# Side-chain replacements in a nanobody against an archaeal BRCT domain-containing protein

Target, a BRCT domain-containing protein from an archaeon: MVSVGYITIKIKNSKWYFENIRRRSILGTKKFLYVGEIQDPIKGKMEIEVMAKNTIDLKKIVKAYILRLL

Starting nanobody, numbered sequentially along the chain: QVQLVETGGGLVQAGGSLRLSCAASGNISRIVSMGWFRQAPGKQRELVAAIYRNGATEYADSVKGRFTISRDNTKGSVYLQMNSLKPEDTAVYYCAARALILPGLIARYWGRGTQVTVSS

In silico complex, binder last:
Amino acid sequence: MVSVGYITIKIKNSKWYFENIRRRSILGTKKFLYVGEIQDPIKGKMEIEVMAKNTIDLKKIVKAYILRLL
Amino acid sequence: QVQLVETGGGLVQAGGSLRLSCAASGNISRIVSMGWFRQAPGKQRELVAAIYRNGATEYADSVKGRFTISRDNTKGSVYLQMNSLKPEDTAVYYCAARALILPGLIARYWGRGTQVTVSS
């Protein structure tokens, strides 16, 4: 896997981080598997795996997940 | 949200057996796989055994033939039968579950872990 770093997701008054991101290509697709952690101030570290085309797509999917947590 | 609780760890003599249990609660209908990982002091956490929704299983080479993972289809519980235990099996054992939360997004959940100590 290849390190990607982190992304920041803003939701109204909150700032969320998806951190320690690594990715690999998914054979037979134009997508990557991204693996990393979301830091929830209440629930702590939450580990997720995301299939996404790029970091823009990744940010959308992770934001949708965070909105479900609220 | 999935909560995992491990039980069944303890101290056992080499050559002995233990059975670990993992109870899953919360939104368990989305779980696509469950399994056991272990971490010994100074070592990386490693996969021990996994069981998938379709019943397929996967084992680390070091435990094949000695450990058996199983699932109670009615309860969503997962078990690890550990036979012929060796001192090298000493570790904290963690239950893990992977759940499909959104299309293309899987969340991984961990239990607190249970200590297994195998004395010589």

All structures and effects on binding were computed rather than measured, and reflect how a predictive model judged each interface.

## The target's strand and neighbouring helical face

Arg98→His on the binder sent predicted binding sharply down from the starting design. Arg98, in the CDR3 loop, had formed a salt bridge with Glu49 on a target strand, and the candidate could not be placed reliably. Histidine is shorter and mostly uncharged, so it probably could not sustain that pairing.

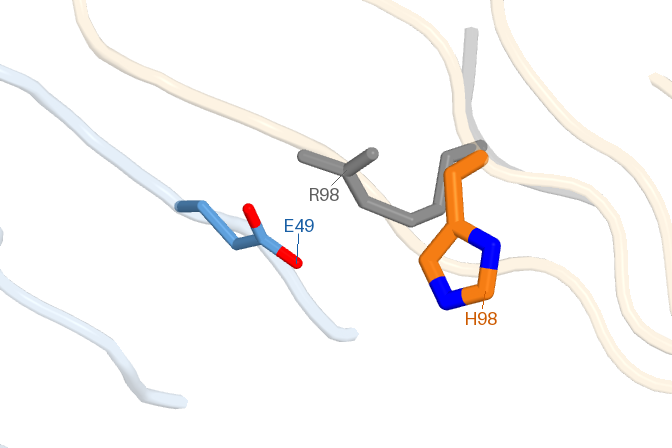
Arg98→His overlaid on the earlier pose near target Glu49, with the old side chain gray, the new one orange and target residues blue. Dashes in these pictures mark polar contacts in a single prediction; a bond that most other predictions lack is treated as absent in the text.

Modelled binding under Leu102→Arg was severely impaired. In CDR3, Leu102 had rested against target Ala64, Tyr65 and Arg68, but no dependable arrangement emerged with arginine. A positive charge beside target Arg68 may have replaced nonpolar packing with repulsion.

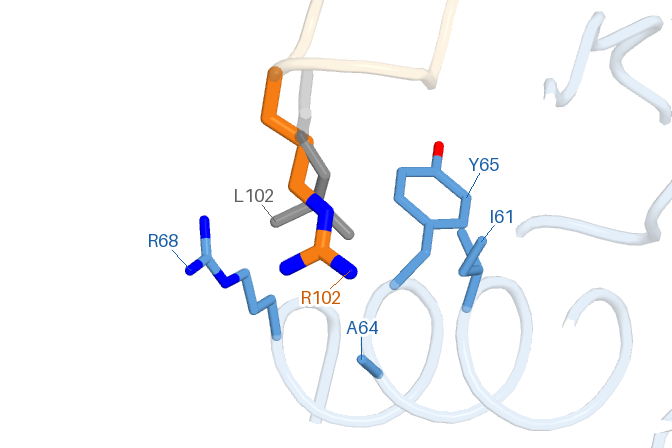
Leu102→Arg with target Ile61, Ala64, Tyr65 and Arg68.

The CDR3 pair Leu105→Gln/Arg108→Glu rendered the binder far less sticky in the prediction and left its position uncertain. Leu105 had sat among target Ile48, Val50, Ile61 and Tyr65, a hydrophobic patch spanning strand and helix. Arg108 had made a backbone hydrogen bond with target Glu47 and a salt bridge with Glu49. Either a polar group in the patch or an acid facing acids could explain the loss.

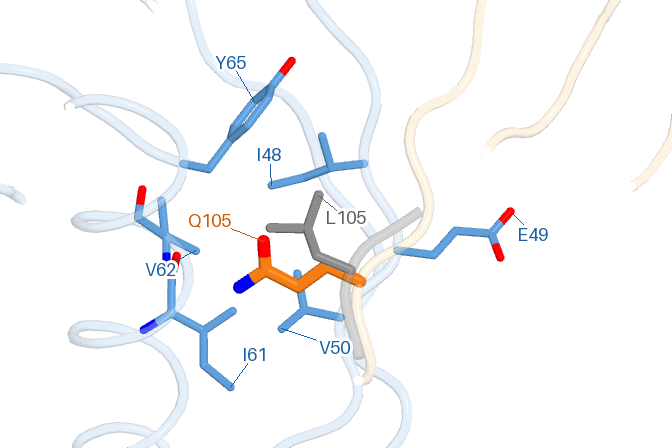
Leu105→Gln overlaid on the earlier pose, with target Ile48, Val50, Ile61 and Tyr65.

The Ala107→Arg variant was predicted to bind more strongly and became the current lead. Alanine at this CDR3 position had only grazed target Glu47, Ile48 and Tyr65. Arginine lay against target Met46 and Ile48 and hydrogen-bonded to Tyr65, while binder Ile101 gained a backbone hydrogen bond to target Arg68. The site appeared to suit a long, flexible stem ending in a polar group.

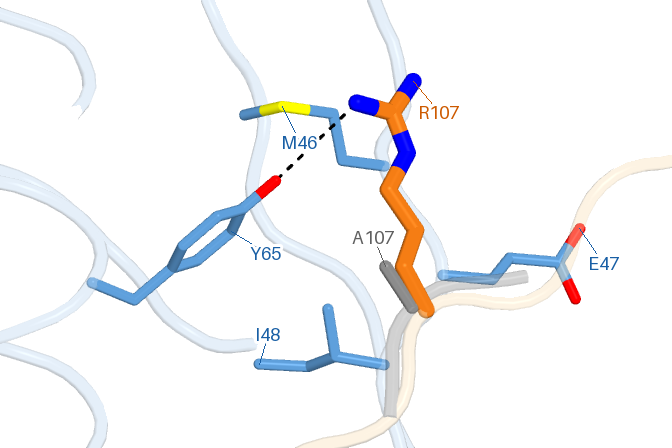
Ala107→Arg with target Met46, Glu47, Ile48 and Tyr65.

Arg107→Tyr took computed binding far below that of the current lead. Arginine's contacts with target Met46, Ile48 and Tyr65 gave way to an unresolved binding mode. Bulk alone seemed insufficient, perhaps because a rigid ring could not follow arginine's path across the surface.

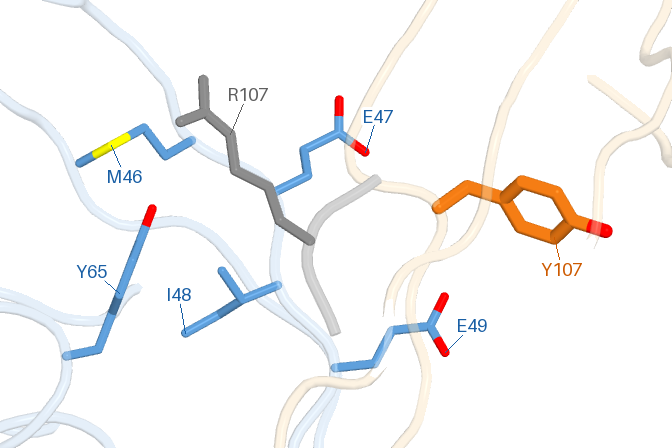
Arg107→Tyr overlaid on the earlier pose, with target Met46, Ile48 and Tyr65.

Predicted binding under Gly104→Tyr/Leu105→Pro was greatly impaired, and no trustworthy complex emerged. In CDR3, Gly104 had paired backbone to backbone with target Met51, and Leu105 had covered the hydrophobic patch. Proline restricts the backbone and might have disturbed both features, although crowding by tyrosine could also have contributed.

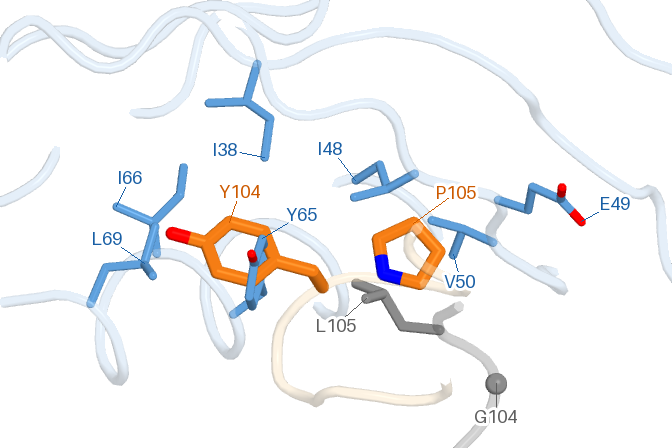
Gly104→Tyr/Leu105→Pro overlaid on the earlier pose, with target Ile48, Glu49, Val50 and Tyr65.

## Around target Met51, Ile61 and Tyr65

Glu58→Lys/Gly104→Asn made the binder stickier in the model, and both replacements were carried forward. Position 58, in CDR2, had no persistent target contact with either residue. Asn104 kept the backbone hydrogen bond to target Met51 and added packing against Ile61. That extra surface, which glycine could not supply, offered a plausible explanation, but this candidate did not separate the two changes.

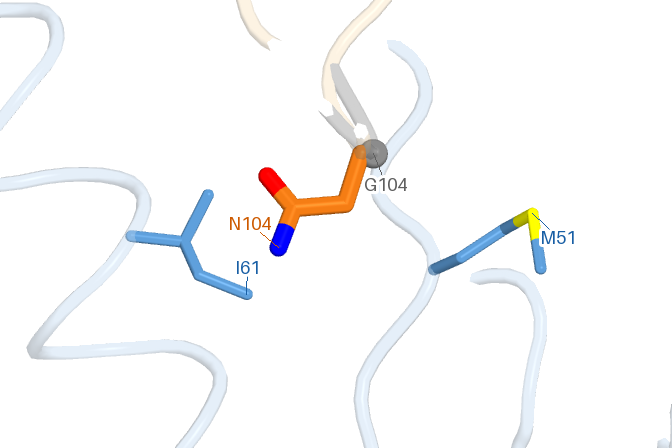
Gly104→Asn with target Met51 and Ile61.

The Leu102→Ile variant was expected to bind about as strongly as the current lead and was not adopted. Isoleucine met target Ala64, Tyr65 and Arg68 as leucine had, consistent with their similar size and nonpolar character. Nearby, binder Asn104 shifted its packing from target Ile61 to Met51.

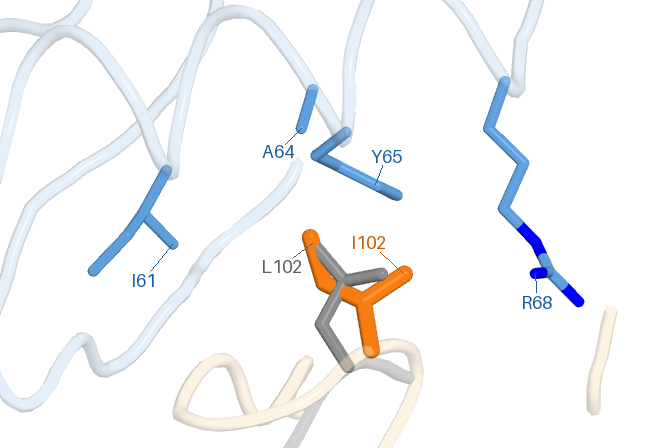
Leu102→Ile with target Ile61, Ala64, Tyr65 and Arg68.

Ile101→Glu in CDR3 moved predicted binding up, and this candidate became the current lead. Isoleucine had simply leaned on target Tyr65, whereas glutamate retained that packing and added a hydrogen bond to it. A carboxylate is a good partner for a tyrosine hydroxyl, and the positive charge of nearby target Arg68 may also have helped. The gain came although binder framework residue Trp110 lost its packing against target Glu47.

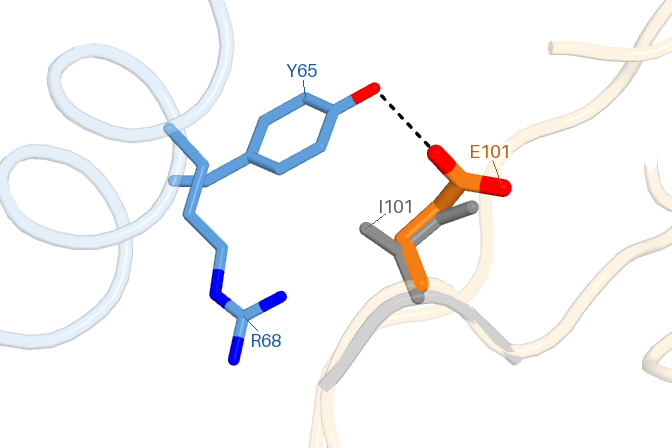
Ile101→Glu with target Tyr65 and Arg68.

Computed binding under Arg98→Lys/Arg107→Ser was heavily impaired. Lys98 preserved the salt bridge to target Glu49, but Ser107 only brushed the surface, giving up arginine's packing against target Met46 and Ile48 and its hydrogen bond to Tyr65. Binder Glu101 also lost its bond to Tyr65, and binder Ile106 its packing against Glu49. The contacts pointed toward the short serine, without excluding a cost from lysine.

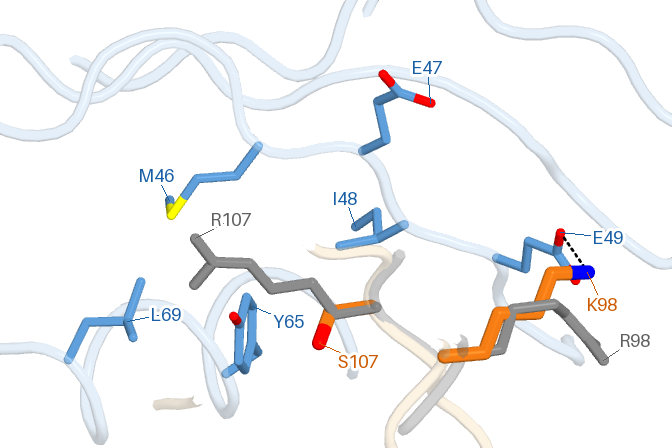
Arg98→Lys/Arg107→Ser with target Met46, Ile48, Glu49 and Tyr65.

Lys58→Glu/Leu102→Ile left the modelled binder about as sticky as before, so the current lead was retained. Binder position 58 again made no lasting contact. Ile102 kept leucine's contacts with target Tyr65 and Arg68 and added Ala64, while binder Asn104 again traded target Ile61 for Met51. Since isoleucine alone had been neutral earlier, the charge at position 58 probably mattered little.

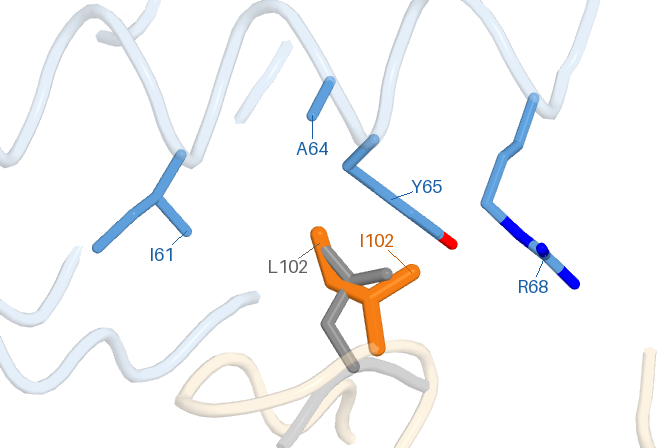
Leu102→Ile beside target Ile61, Ala64, Tyr65 and Arg68.

## The hydrophobic patch and its rim

The Leu105→Asp/Tyr109→Asn variant was predicted to bind much less strongly and had no reliable placement. Leu105 had nestled against target Ile48, Val50, Ile61 and Tyr65, whereas Tyr109, also in CDR3, had only skimmed Tyr65. Burying a charged aspartate in that patch would probably be costly, though the accompanying replacement could have shared responsibility.

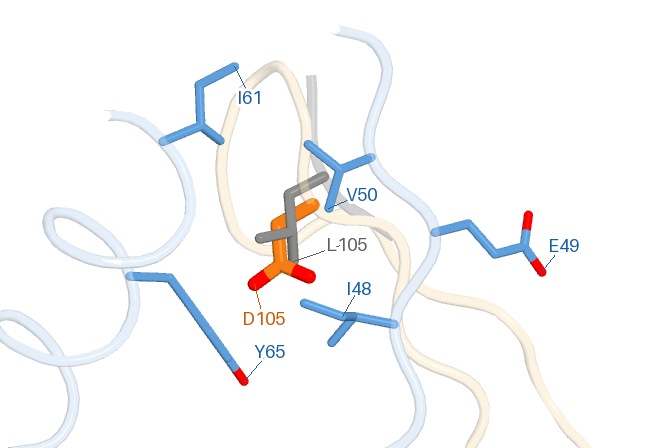
Leu105→Asp overlaid on the earlier pose, with target Ile48, Val50, Ile61 and Tyr65.

Tyr109→Asp on its own brought predicted binding down. The marginal contact with target Tyr65 disappeared, binder Glu101 lost its hydrogen bond to that residue, and binder Arg107 no longer lay against target Ile48. The ring may have helped position its neighbours, or the new negative charge may have unsettled them.

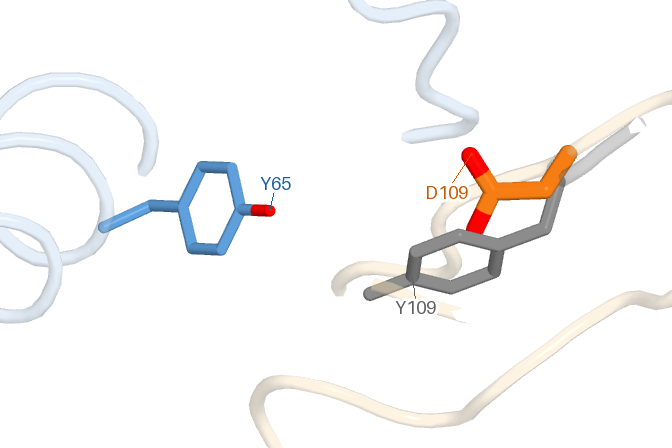
Tyr109→Asp with target Tyr65.

Modelled binding under Leu102→Phe/Arg107→Tyr was severely impaired, and the geometry of the complex became uncertain. Leu102 had contacted target Tyr65 and Arg68, while Arg107 had reached from target Met46 and Ile48 to Tyr65. Tyrosine at 107 had already been damaging alone, so this candidate revealed little about phenylalanine at 102.

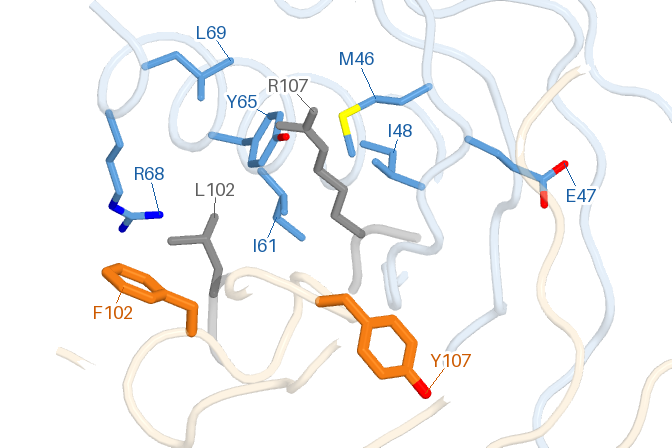
Leu102→Phe/Arg107→Tyr with target Met46, Ile48, Tyr65 and Arg68.

Asn104→Ser rendered the binder no more or less sticky in the prediction, and asparagine stayed. Serine maintained the backbone hydrogen bond with target Met51 and rested against that residue instead of Ile61. Either small polar side chain seemed adequate, with no specific need for the Ile61 contact.

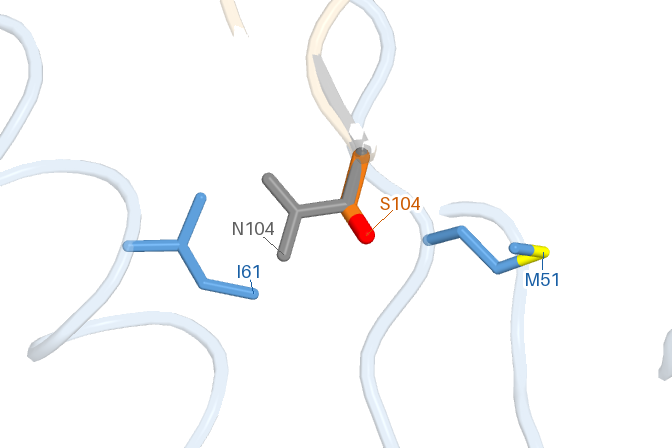
Asn104→Ser with target Met51 and Ile61.

The Asn104→Gly/Arg107→Ala variant, which restored two starting residues, was expected to bind less strongly. Glycine held the backbone bond to target Met51 but lost the packing against Ile61. Alanine scarcely reached the target, forfeiting arginine's packing and hydrogen bond, and binder Glu101 lost its bond to target Tyr65. This agreed with the earlier gains, although the cost could not be divided between the positions.

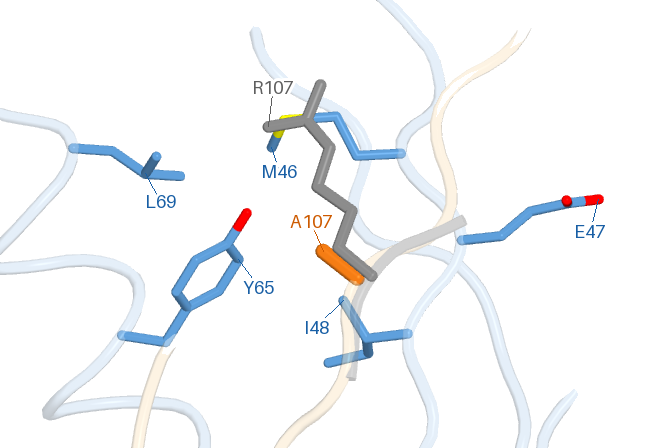
Arg107→Ala with target Met46, Glu47, Ile48 and Tyr65.

## The strand pairing at target Glu49

Ile106→His in CDR3 drove computed binding far down from the current lead. The backbone hydrogen bond to target Glu49 survived, but packing against that residue did not, and binder Glu101 and Arg107 both lost their hydrogen bonds to target Tyr65. Binder Arg108 gained packing against target Glu47, while binder Arg30 came close to the similarly charged target Arg68. Isoleucine's branched side chain favors an extended backbone and may have kept the loop aligned.

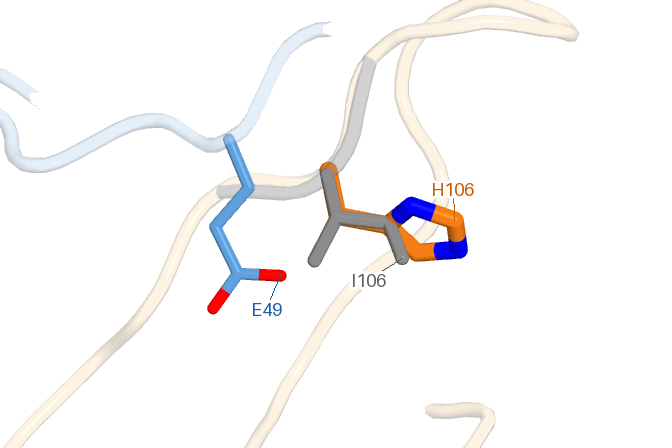
Ile106→His with target Glu49.

Predicted binding under Ile106→Asn/Tyr109→Gln was greatly impaired. Asn106 kept both the backbone bond and the packing with target Glu49, so its own contacts did not explain the drop. Gln109 had no stable target contact, and binder Glu101 lost its bond to target Tyr65. Binder Arg108 picked up target Val35 but approached target Arg22, and binder Arg30 neared target Arg68. Either replacement might have shifted the binder toward these like-charge encounters.

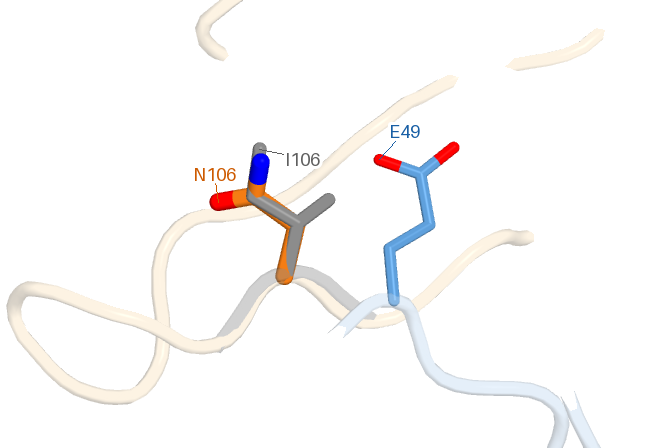
Ile106→Asn with target Glu49.

## The interface as a whole

The best design carried Glu58→Lys/Ile101→Glu/Gly104→Asn/Ala107→Arg. It was predicted to bind far more strongly than the starting nanobody, and its interface was modelled with confidence.

Best design: QVQLVETGGGLVQAGGSLRLSCAASGNISRIVSMGWFRQAPGKQRELVAAIYRNGATKYADSVKGRFTISRDNTKGSVYLQMNSLKPEDTAVYYCAARALELPNLIRRYWGRGTQVTVSS

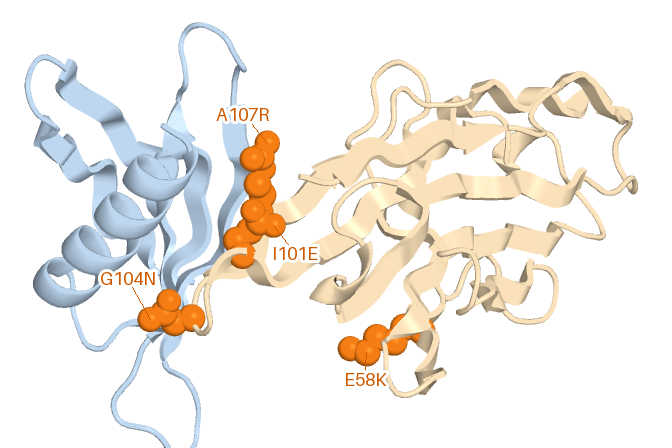
The whole final complex, with the target pale blue, the binder pale orange and side chains that differ from the start as orange spheres.

The predictions favored a CDR3 that ran along the target strand, with the backbones of binder positions 104, 106 and 108 bonded to target Met51, Glu49 and Glu47, respectively. The strand's acidic side chains were met by binder Arg98 and Arg108 at Glu49, and by a hydrogen bond from binder Trp110, which was never varied, at Glu47.

On the binder, the preferred nonpolar residues were leucine at 105 for the hydrophobic patch, leucine or isoleucine at 102 against the helix, and isoleucine at 106. The clearest single gains came from Arg107 and Glu101, each combining packing with a hydrogen bond to target Tyr65. Asparagine or serine suited position 104, Tyr109 was worth keeping despite its faint contact, and position 58 appeared indifferent to charge.

The predictions disfavored histidine at binder positions 98 or 106, arginine at 102, aspartate at 109, and tyrosine or a very short side chain at 107. Polar residues or proline at 105 and an acid at 108 also appeared best avoided, although that evidence came only from paired replacements.